# Reading an antibody interface with a Morchella ubiquitin-like protein

The target is a ubiquitin-like domain-containing protein from the fungus Morchella, possibly just one domain of it.

Target sequence: MDVKPDIKPKTIAPGAPLTIIVRSQQHGELAFKIKSSAPFYKVANAYCKTKGINPSSVRFHSDGVRLVNDKTIAELDLEPEEDEDGLKVYIEAFLEQVGGDGGRCSKY

The binder is an antibody Fv, and its starting sequences are: VH: EVQLLESGGGLVQPGGSLRLTCATSGFNLSISALSWVRQAPGKGLEWVSSYNGLSGRTYYADSVKGRFTISRDNSKSTLSLHMNSLRAEDSALYFCAKDPRNSFRSRGFDSWGQGTLVTVSS VL: DIQMTQSPSTLSASVGDRVTITCRASQSNSYYVAWYQQKPGKAPKLLIYTISNLQSGVPSRFSGSGSGTEFTLTISSLQPDDFATYYCQHSVGRIVTFGQGTKVEIK

Predicted complex (target, then binder):
């Protein structure tokens, strides 16, 4: 007897509206309402600008995967969550530590 | 209110197969993330596999990739772990566990079943 | 996989002691760190999630801290109910890794 799975997966369709929550331990959380067709770098740049962070000192991850700035939100293949307000995606910002004053800061 | 009940454990020979089932209630399984975590007798906890209900994506520890398959049946409110090519190292108490959020956002398991024992021996 | 190294493996303590258990991650992308208590024959109980957040119903003598690659669970004044085994957990990319555990025993 064949048992067919009752699976209704939800993924982020291209162009779909969603809320992106960017958060870090040090600088807290910022919400962005955006279409999934938008490039990720717009979100990354806005977070850094609003929080006063040097963009070269931060890396962004979702679900443990480092995000690249040149892709759209849809192309990043992120894991959505759903609540009463619609689809959400969570992104974690990690700040790279700068080396001591006597040494050059390595890139991160 | 959240309840998880594992079943399907037993004694099996090396190379054999077994299907574990986690019966669920008290939450919306169709959007929830659920995991299997095992513990060999006298040993620590080891994560085995996770299922994200919203996306349908599955994740596996390296030690079980290619041998185990996690699946969900929303109509029966169950999560299953299909285990093939079993080895002595797979002998453990197998728990079903739930993240309190609809996804892996907190990454903490606040609800656990009692476990079902799998013994792989000749 | 991310390695989680937990220390010590066994700790002897008396009621009233301050107890500290350490977990070290092999990578500095550790945002999702949790701590569990487990007693023999029982499922684990979540104490702390996301490094420092106390789970509902857990006594305030438990706390979590850390950043980067080093994380701690602290019991400010050990009670008789706290003799148990403790596990840290790290999650990255939906991959979950537990530390090997710390057994807290009566001195």
């Amino acid at each position: 007897m064949d048992v067919k799975p009752d699976i209704k997966p939800k993924t982020i369709a291209p162009g779909a509206p969603l809320t992106i929550i960017v958060r870090s331990q040090q600088h807290g959380e910022l919400a962005f309402k955006i279409k999934s067709s938008a490039p990720f770098y717009k979100v990354a740049n806005a977070y850094c600008k609003t929080k006063g962070i040097n963009p070269s000192s931060v890396r962004f991850h979702s679900d443990g995967v480092r995000l690249v700035n040149d892709k759209t939100i849809a192309e990043l293949d992120l894991e959505p969550e759903e609540d009463e307000d619609g689809l959400k995606v969570y992104i974690e910002a990690f700040l790279e530590q700068v080396g001591g004053d006597g040494g050059r800061c390595s890139k991160y | 209110e959240v309840q998880l009940l594992e079943s399907g454990g037993g004694l099996v020979q090396p190379g054999g197969s077994l299907r574990l089932t986690c019966a669920t209630s008290g939450f919306n399984l169709s959007i929830s993330a659920l995991s299997w975590v095992r513990q060999a007798p006298g040993k620590g906890l080891e994560w085995v596999s996770s299922y994200n209900g919203l996306s349908g994506r599955t994740y596996y520890a390296d030690s079980v990739k290619g041998r185990f398959t996690i699946s969900r049946d929303n109509s029966k409110s169950t999560l299953s772990l299909h285990m093939n090519s079993l080895r002595a190292e797979d002998s453990a108490l197998y728990f079903c566990a739930k993240d309190p959020r609809n996804s892996f956002r907190s990454r903490g398991f606040d609800s656990w079943g009692q476990g079902t024992l799998v013994t792989v021996s000749s | 996989d991310i390695q989680m190294t937990q220390s010590p493996s066994t700790l002897s303590a008396s009621v009233g002691d301050r107890v500290t258990i350490t977990c070290r991650a092999s990578q500095s992308n550790s945002y999702y760190v949790a701590w569990y208590q487990q007693k023999p024959g029982k499922a684990p109980k979540l104490l702390i999630y996301t490094i420092s957040n106390l789970q509902s119903g857990v006594p305030s003598r438990f706390s979590g801290s850390g950043s980067g690659t080093e994380f701690t669970l602290t019991i400010s004044s050990l009670q008789p109910d706290d003799f148990a085994t403790y596990y840290c957990q790290h999650s990255v990319g939906r991959i979950v890794t537990f530390g090997q555990g710390t057994k807290v025993e009566i001195k």

The site includes an acidic loop from Asp77 to Glu82, the nearby Lys10, a turn at Asp63, and a strand surface bearing Arg23, Glu92 and Phe94. Binder residues carry the label VH or VL, and unlabelled residues are the target's. Numbering is sequential along each chain and follows no antibody scheme.

Nothing here was tested in a laboratory: all structures and binding effects come from computation. Each variant is compared with the baseline, the best design up to that point.

## The heavy chain and the acidic loop

Is the VH Arg57→Asn variant a stronger binder?

Result: No, it is predicted to bind about as well, and the baseline stays. In CDR-H2, VH Arg57 forms salt bridges with Asp77 and Glu79 and hydrogen-bonds to the Asp77 backbone. The shorter, neutral asparagine only grazes Glu79. Those bridges appear dispensable here, perhaps because water competes well for exposed charges.

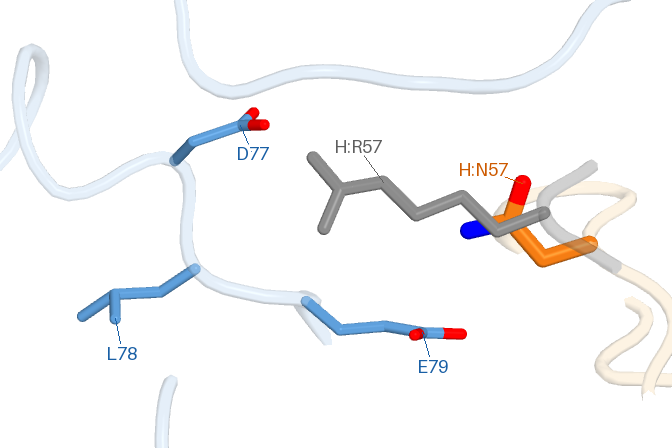
VH Arg57→Asn beside Asp77 and Glu79, with the old side chain gray, the new one orange and target residues blue. Each close-up shows one of several predicted models, with close polar atoms joined by dashes; the text follows the consensus of the predictions, so the two can differ.

Does VH Leu54→Trp reduce the binder's affinity for the target?

Result: No, it raises predicted affinity, and this variant becomes the baseline. The CDR-H2 leucine lies against Lys10 and Pro80 through Glu82. Tryptophan gives up Glu81 but reaches Thr11, Ile12 and Leu87 and hydrogen-bonds to Glu82, while the backbone bond with Lys10 passes to VH Ser55. The large indole probably suits a patch that offers both nonpolar surface and a hydrogen-bond acceptor.

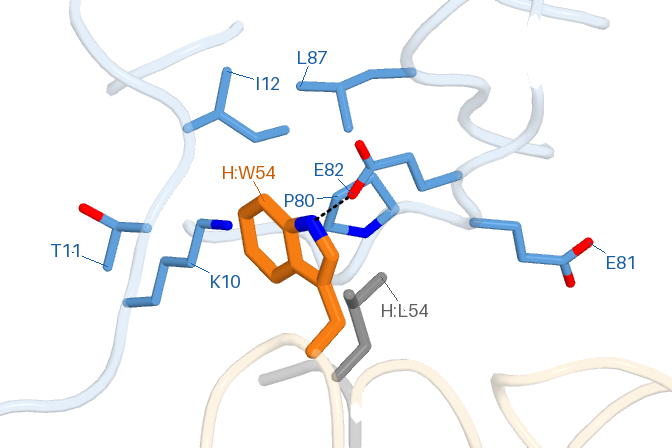
VH Leu54→Trp among Lys10, Thr11, Ile12, Pro80, Glu82 and Leu87.

Would you expect VH Trp54→Tyr + VH Asn102→His to help this binder engage the target?

Result: No, the pair should hinder engagement and is dropped. Tyrosine still covers Pro80 and Leu87, but loses Lys10, Thr11, Ile12 and the Glu82 hydrogen bond. In CDR-H3, histidine merely brushes the acidic loop, as asparagine did. The smaller ring at VH 54 is the likelier cause, though the mutations are not separated.

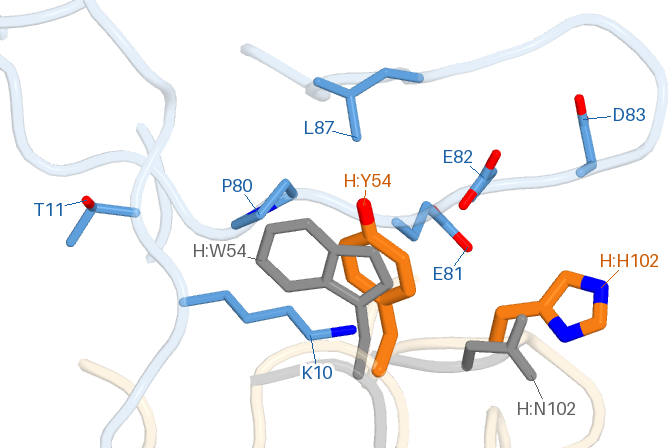
VH Trp54→Tyr + VH Asn102→His near Lys10, Pro80, Glu82, Asp83 and Leu87.

## The strand surface and the flanking loops

What binding outcome is expected from VL Tyr31→Pro + VL Tyr32→His?

Result: Binding is likely comparable, so the baseline is kept. In CDR-L1, VL Tyr31 rests on Gln25 and Glu92, and VL Tyr32 hydrogen-bonds to Arg23 and Glu92. Proline keeps only Glu92, and histidine makes no lasting contact. The contacts do not explain why these losses cost so little.

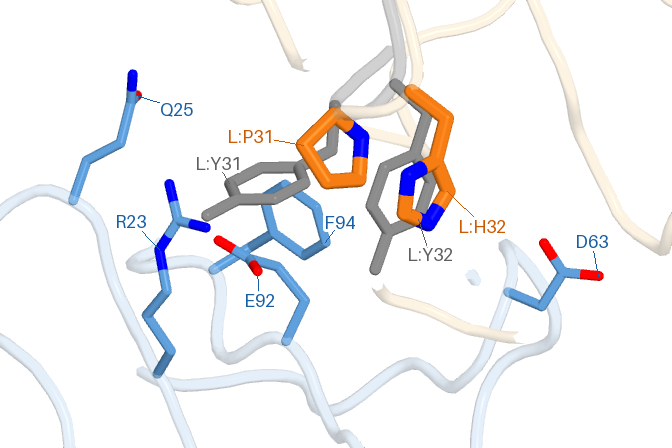
VL Tyr31→Pro + VL Tyr32→His near Arg23, Gln25 and Glu92.

Is the VH Arg57→Ile + VH Asn102→Arg variant a stronger binder?

Result: No, it is predicted to be far weaker and is discarded. Isoleucine keeps the contact with Pro9 but cannot bridge to Asp77 or Glu79. The new VH Arg102 reaches Glu82 and bonds to its backbone. The pose shifts, and VH Trp54 loses Thr11, Ile12 and its Glu82 bond. Since asparagine shed the same salt bridges harmlessly, this disturbance may matter more than their loss.

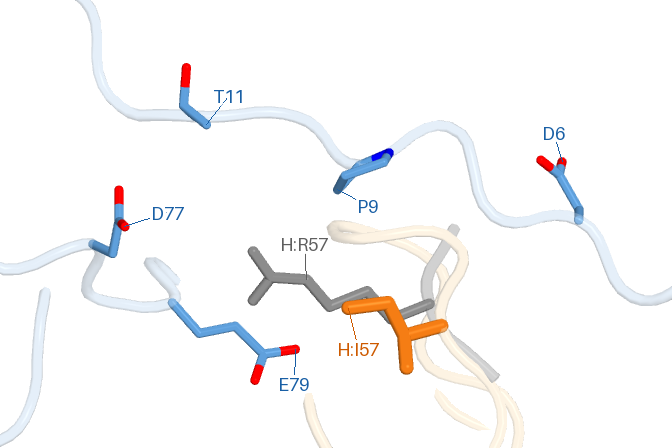
VH Arg57→Ile beside Pro9, Asp77 and Glu79.

Does VH Ser103→Lys reduce affinity for the target?

Result: No, predicted affinity stays about the same, as does the baseline. The CDR-H3 serine hydrogen-bonds to Glu81, which lysine hardly reaches despite its opposite charge. New contacts elsewhere, including a salt bridge from VH Arg107 to Asp63, may compensate.

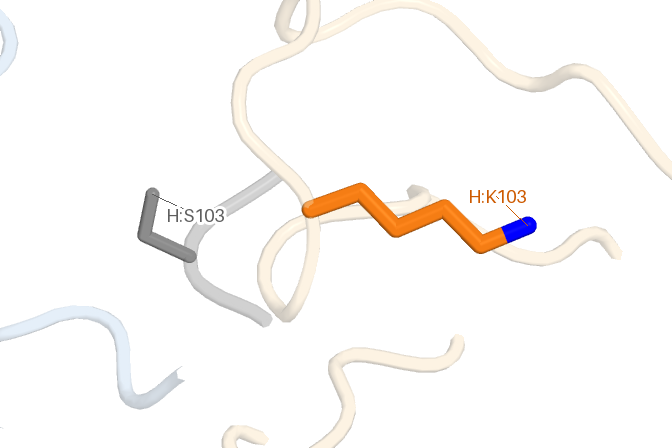
VH Ser103→Lys, with the old binder laid onto the new pose and no target residue near enough to draw.

Would you expect VL Tyr31→Thr + VL Arg94→Val to help engagement?

Result: No, they should hinder it, and neither is kept. Threonine holds on to Gln25 and exchanges Glu92 for a hydrogen bond to Arg23. In CDR-L3, VL Arg94 forms salt bridges with Asp63 and Glu79, whereas valine only skims Asp63. Removing a positive charge between two acids is a plausible cost, but either mutation could contribute.

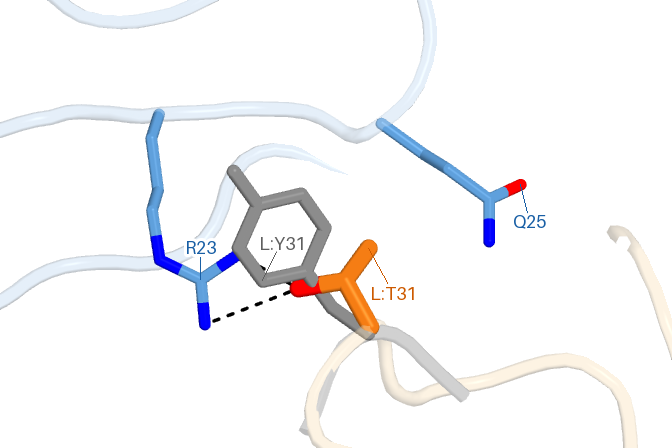
VL Tyr31→Thr near Arg23 and Gln25, with the old binder laid onto the new pose.

## CDR-H2, CDR-H3 and their neighbors

How should VH Trp54→Phe + VH Arg101→Thr compare with the baseline?

Result: Binding is likely to be greatly impaired, and the pair is dropped. Like tyrosine, phenylalanine misses Lys10 through Ile12 and makes no hydrogen bond to Glu82. Threonine loses the contact that VH Arg101, in CDR-H3, had with Glu81, and the pose moves. An aromatic ring alone seems insufficient at VH 54, although the lost arginine may share the blame.

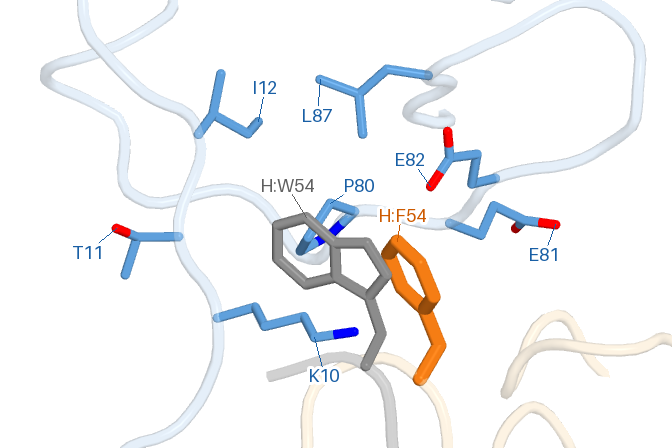
VH Trp54→Phe among Lys10, Thr11, Ile12, Pro80, Glu82 and Leu87.

Is the VH Arg105→Pro + VH Ser106→Gly variant a stronger binder?

Result: No, it is modelled to bind about as well, leaving the baseline in place. Proline lies against Asp63 as arginine did, and glycine gives up only a faint touch on Arg23. In this baseline, neither original CDR-H3 side chain appears to contribute much.

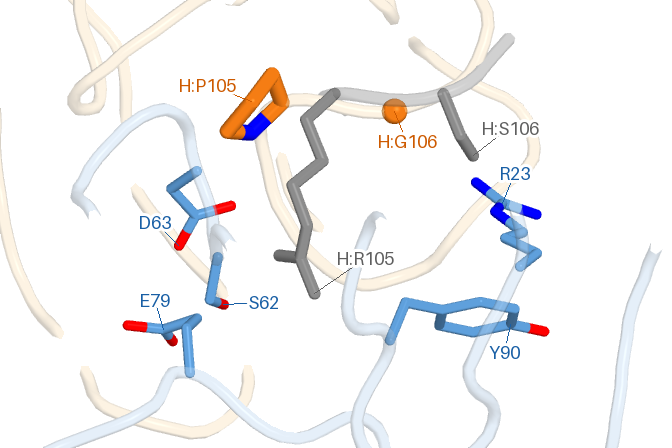
VH Arg105→Pro + VH Ser106→Gly near Arg23 and Asp63.

Does VH Ser55→Glu + VL Val92→Ser reduce affinity?

Result: Yes, predicted affinity falls sharply, and the variant is rejected. VH Ser55 shares a backbone hydrogen bond with Lys10 and sits against Glu79, while VL Val92 rests on Gly64. The variant cannot be placed reliably, so its contacts are unknown. Repulsion between the new glutamate and Glu79 is one possible cause.

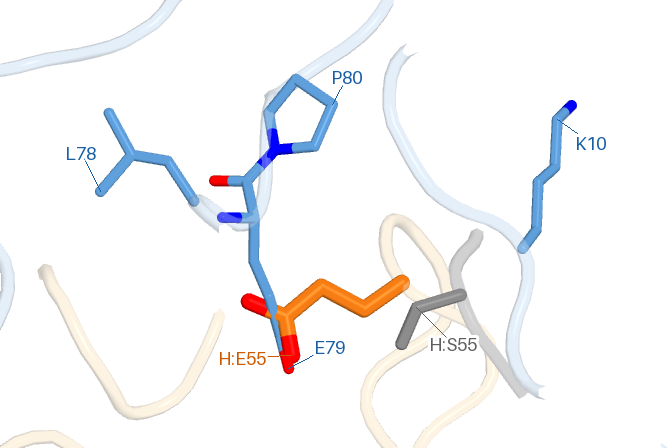
VH Ser55→Glu near Lys10 and Glu79, with the variant laid onto the earlier pose.

Would you expect VH Phe109→Leu + VL Ser30→Val to help engagement?

Result: Yes, they should help, and both enter the baseline. Neither residue at VH 109, in CDR-H3, holds a steady contact. In CDR-L1, valine just reaches Phe94 where serine had no stable partner, and VL Asn29 settles against His61. Such small changes explain little, so the benefit may come indirectly through loop shape, from either mutation or both.

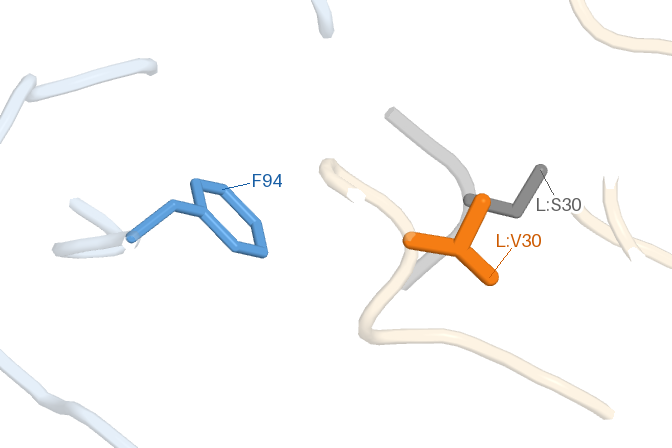
VL Ser30→Val beside Phe94.

What is the expected effect of VH Trp54→Asp + VH Tyr59→Asn?

Result: Binding is likely to be far poorer, so the baseline stands. The pair removes both the indole that spans Lys10 to Leu87 and the CDR-H2 tyrosine that hydrogen-bonds to Glu79. No dependable pose emerges. Aspartate offers little nonpolar surface and may repel the acidic loop, while asparagine may be too short to reach Glu79.

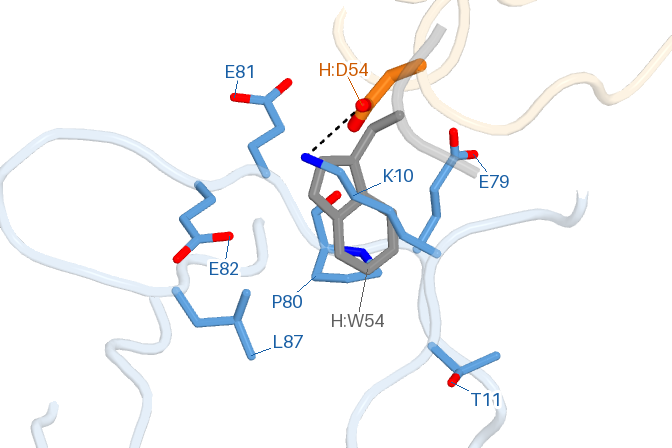
VH Trp54→Asp near Lys10, Pro80, Glu81, Glu82 and Leu87.

## Both chains around Glu92 and Glu79

Is the VL Tyr31→Arg variant a stronger binder?

Result: No, it is predicted to be weaker and is not kept. In this baseline, tyrosine spreads over Arg23, Ser24, Gln25, Glu92 and Phe94. Arginine gains a salt bridge to Glu92 and a bond to the Ala93 backbone, but leaves Arg23 through Gln25. Proline was tolerated earlier with less coverage, so the trouble may include placing a positive charge near Arg23.

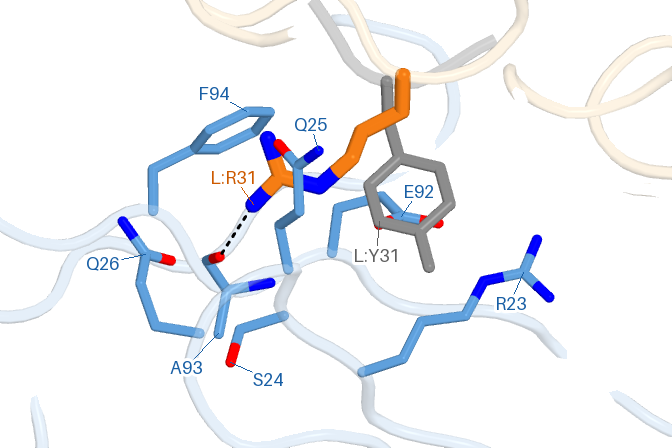
VL Tyr31→Arg among Arg23, Gln25, Glu92, Ala93 and Phe94.

Does VH Arg57→Tyr + VH Phe104→Val reduce affinity?

Result: Yes, computed affinity drops greatly, and the pair is discarded. Tyrosine retains Pro9 without the bridges to Asp77 and Glu79, and valine loses the CDR-H3 phenylalanine's contact with Arg23. VH Arg101 also leaves Glu81 and approaches Arg23, a like charge. Given the earlier asparagine result, this rearrangement may matter more than the missing bridges.

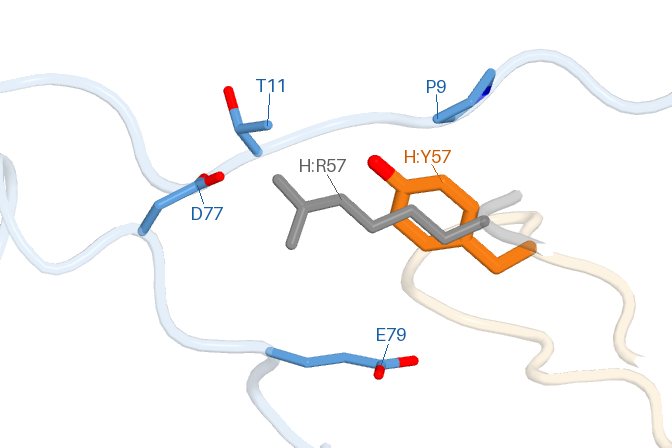
VH Arg57→Tyr beside Pro9, Asp77 and Glu79.

Would you expect VH Ser55→Glu + VL Tyr32→Gln to help engagement?

Result: No, they should hinder it severely, and the baseline is unchanged. Here VH Ser55 hydrogen-bonds to Glu79 and the Lys10 backbone, and VL Tyr32 bonds to Glu92. The variant's placement is too uncertain to read. Glutamate is the stronger suspect, since it appears in both variants of this position so far and VL Tyr32 was replaced earlier at little cost.

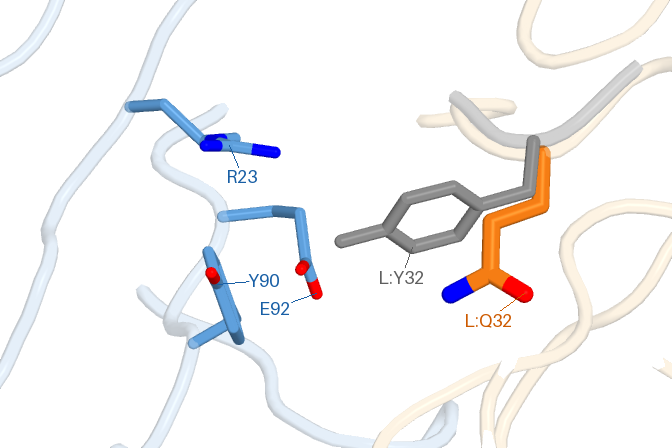
VL Tyr32→Gln near Arg23, Tyr90 and Glu92, with the variant laid onto the earlier pose.

How is VH Thr58→Ser + VL Gly93→Pro expected to fare?

Result: Binding is likely improved, and this becomes the baseline. Neither threonine nor serine at VH 58 steadily touches the target. In CDR-L3, proline fits against Asp63 and Glu79, where glycine had no lasting contact, and VH Asn52 also closes onto Glu79. Proline may add surface and stiffen the loop, though its effect is not isolated.

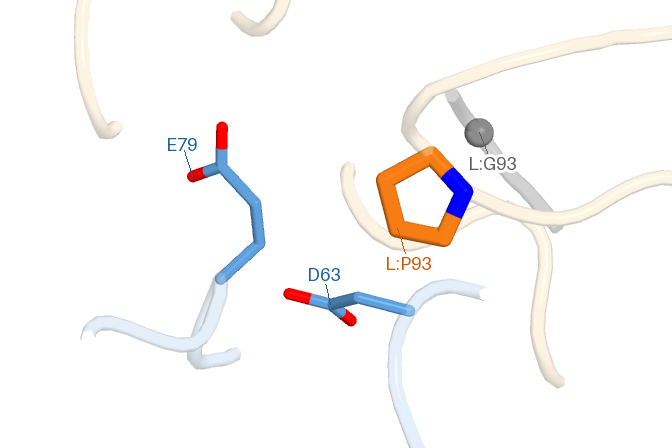
VL Gly93→Pro beside Asp63 and Glu79.

Is the VH Ser55→Gly + VL Arg94→Leu variant a stronger binder?

Result: No, it is predicted to be much weaker and is dropped. Glycine removes the hydroxyl that bonds to Glu79 and may loosen the backbone facing Lys10. Leucine replaces an arginine that bonds to the Asp63 backbone. With no trustworthy pose, the damage cannot be assigned to either mutation.

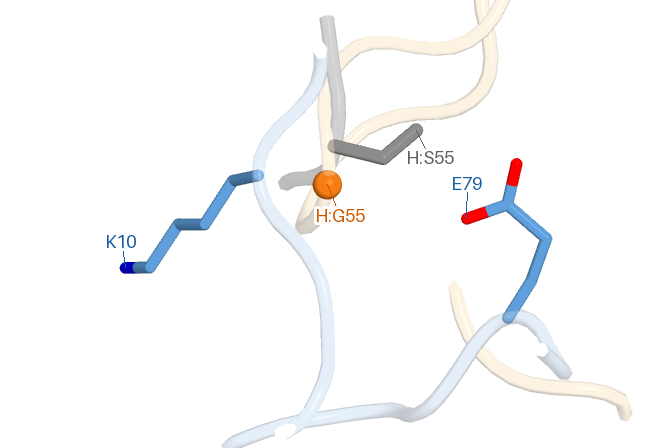
VH Ser55→Gly near Lys10 and Glu79, with the variant laid onto the earlier pose.

## What this target wants from a binder

The best design carries VH Leu54→Trp + VH Thr58→Ser + VH Phe109→Leu + VL Ser30→Val + VL Gly93→Pro. It is predicted to bind far better than the starting design, with a confidently modelled interface.

Final sequences: VH: EVQLLESGGGLVQPGGSLRLTCATSGFNLSISALSWVRQAPGKGLEWVSSYNGWSGRSYYADSVKGRFTISRDNSKSTLSLHMNSLRAEDSALYFCAKDPRNSFRSRGLDSWGQGTLVTVSS VL: DIQMTQSPSTLSASVGDRVTITCRASQSNVYYVAWYQQKPGKAPKLLIYTISNLQSGVPSRFSGSGSGTEFTLTISSLQPDDFATYYCQHSVPRIVTFGQGTKVEIK

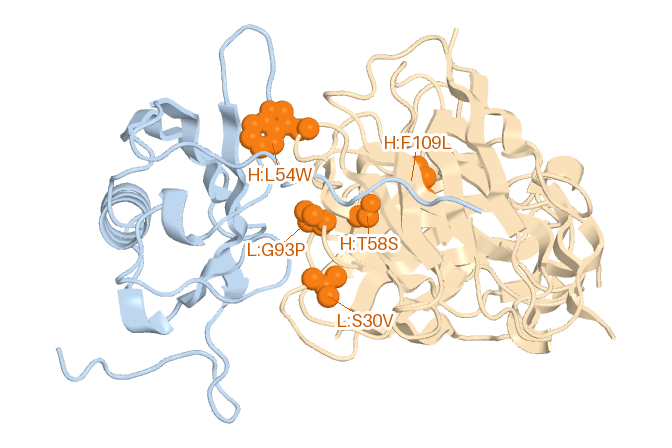
The final complex, with the target pale blue, the binder pale orange and side chains that differ from the start as orange spheres.

Most clearly, the predictions favor tryptophan at VH 54, reaching Ile12 and Leu87 while hydrogen-bonding to Glu82. Beside it they favor a small hydroxyl at VH Ser55, which joins VH Asn52 and VH Tyr59 in bonding to Glu79. VH Arg101 pairs with Glu81, and VL Pro93 and VL Arg94 meet Asp63, though the evidence for these comes from paired mutations. On the strand surface, the broad, neutral ring of VL Tyr31 is preferred to arginine.

The predictions argue against smaller rings at VH 54, acidic side chains at VH 54 or VH 55, and nonpolar replacements for VL Arg94, again judging from pairs. VH 57 tolerates asparagine, but variants with isoleucine or tyrosine there fare badly. Added positive charge is no reliable gain, even near acidic residues. What the predictions reward is close-fitting nonpolar surface with well-placed hydrogen-bond donors facing the acidic loop.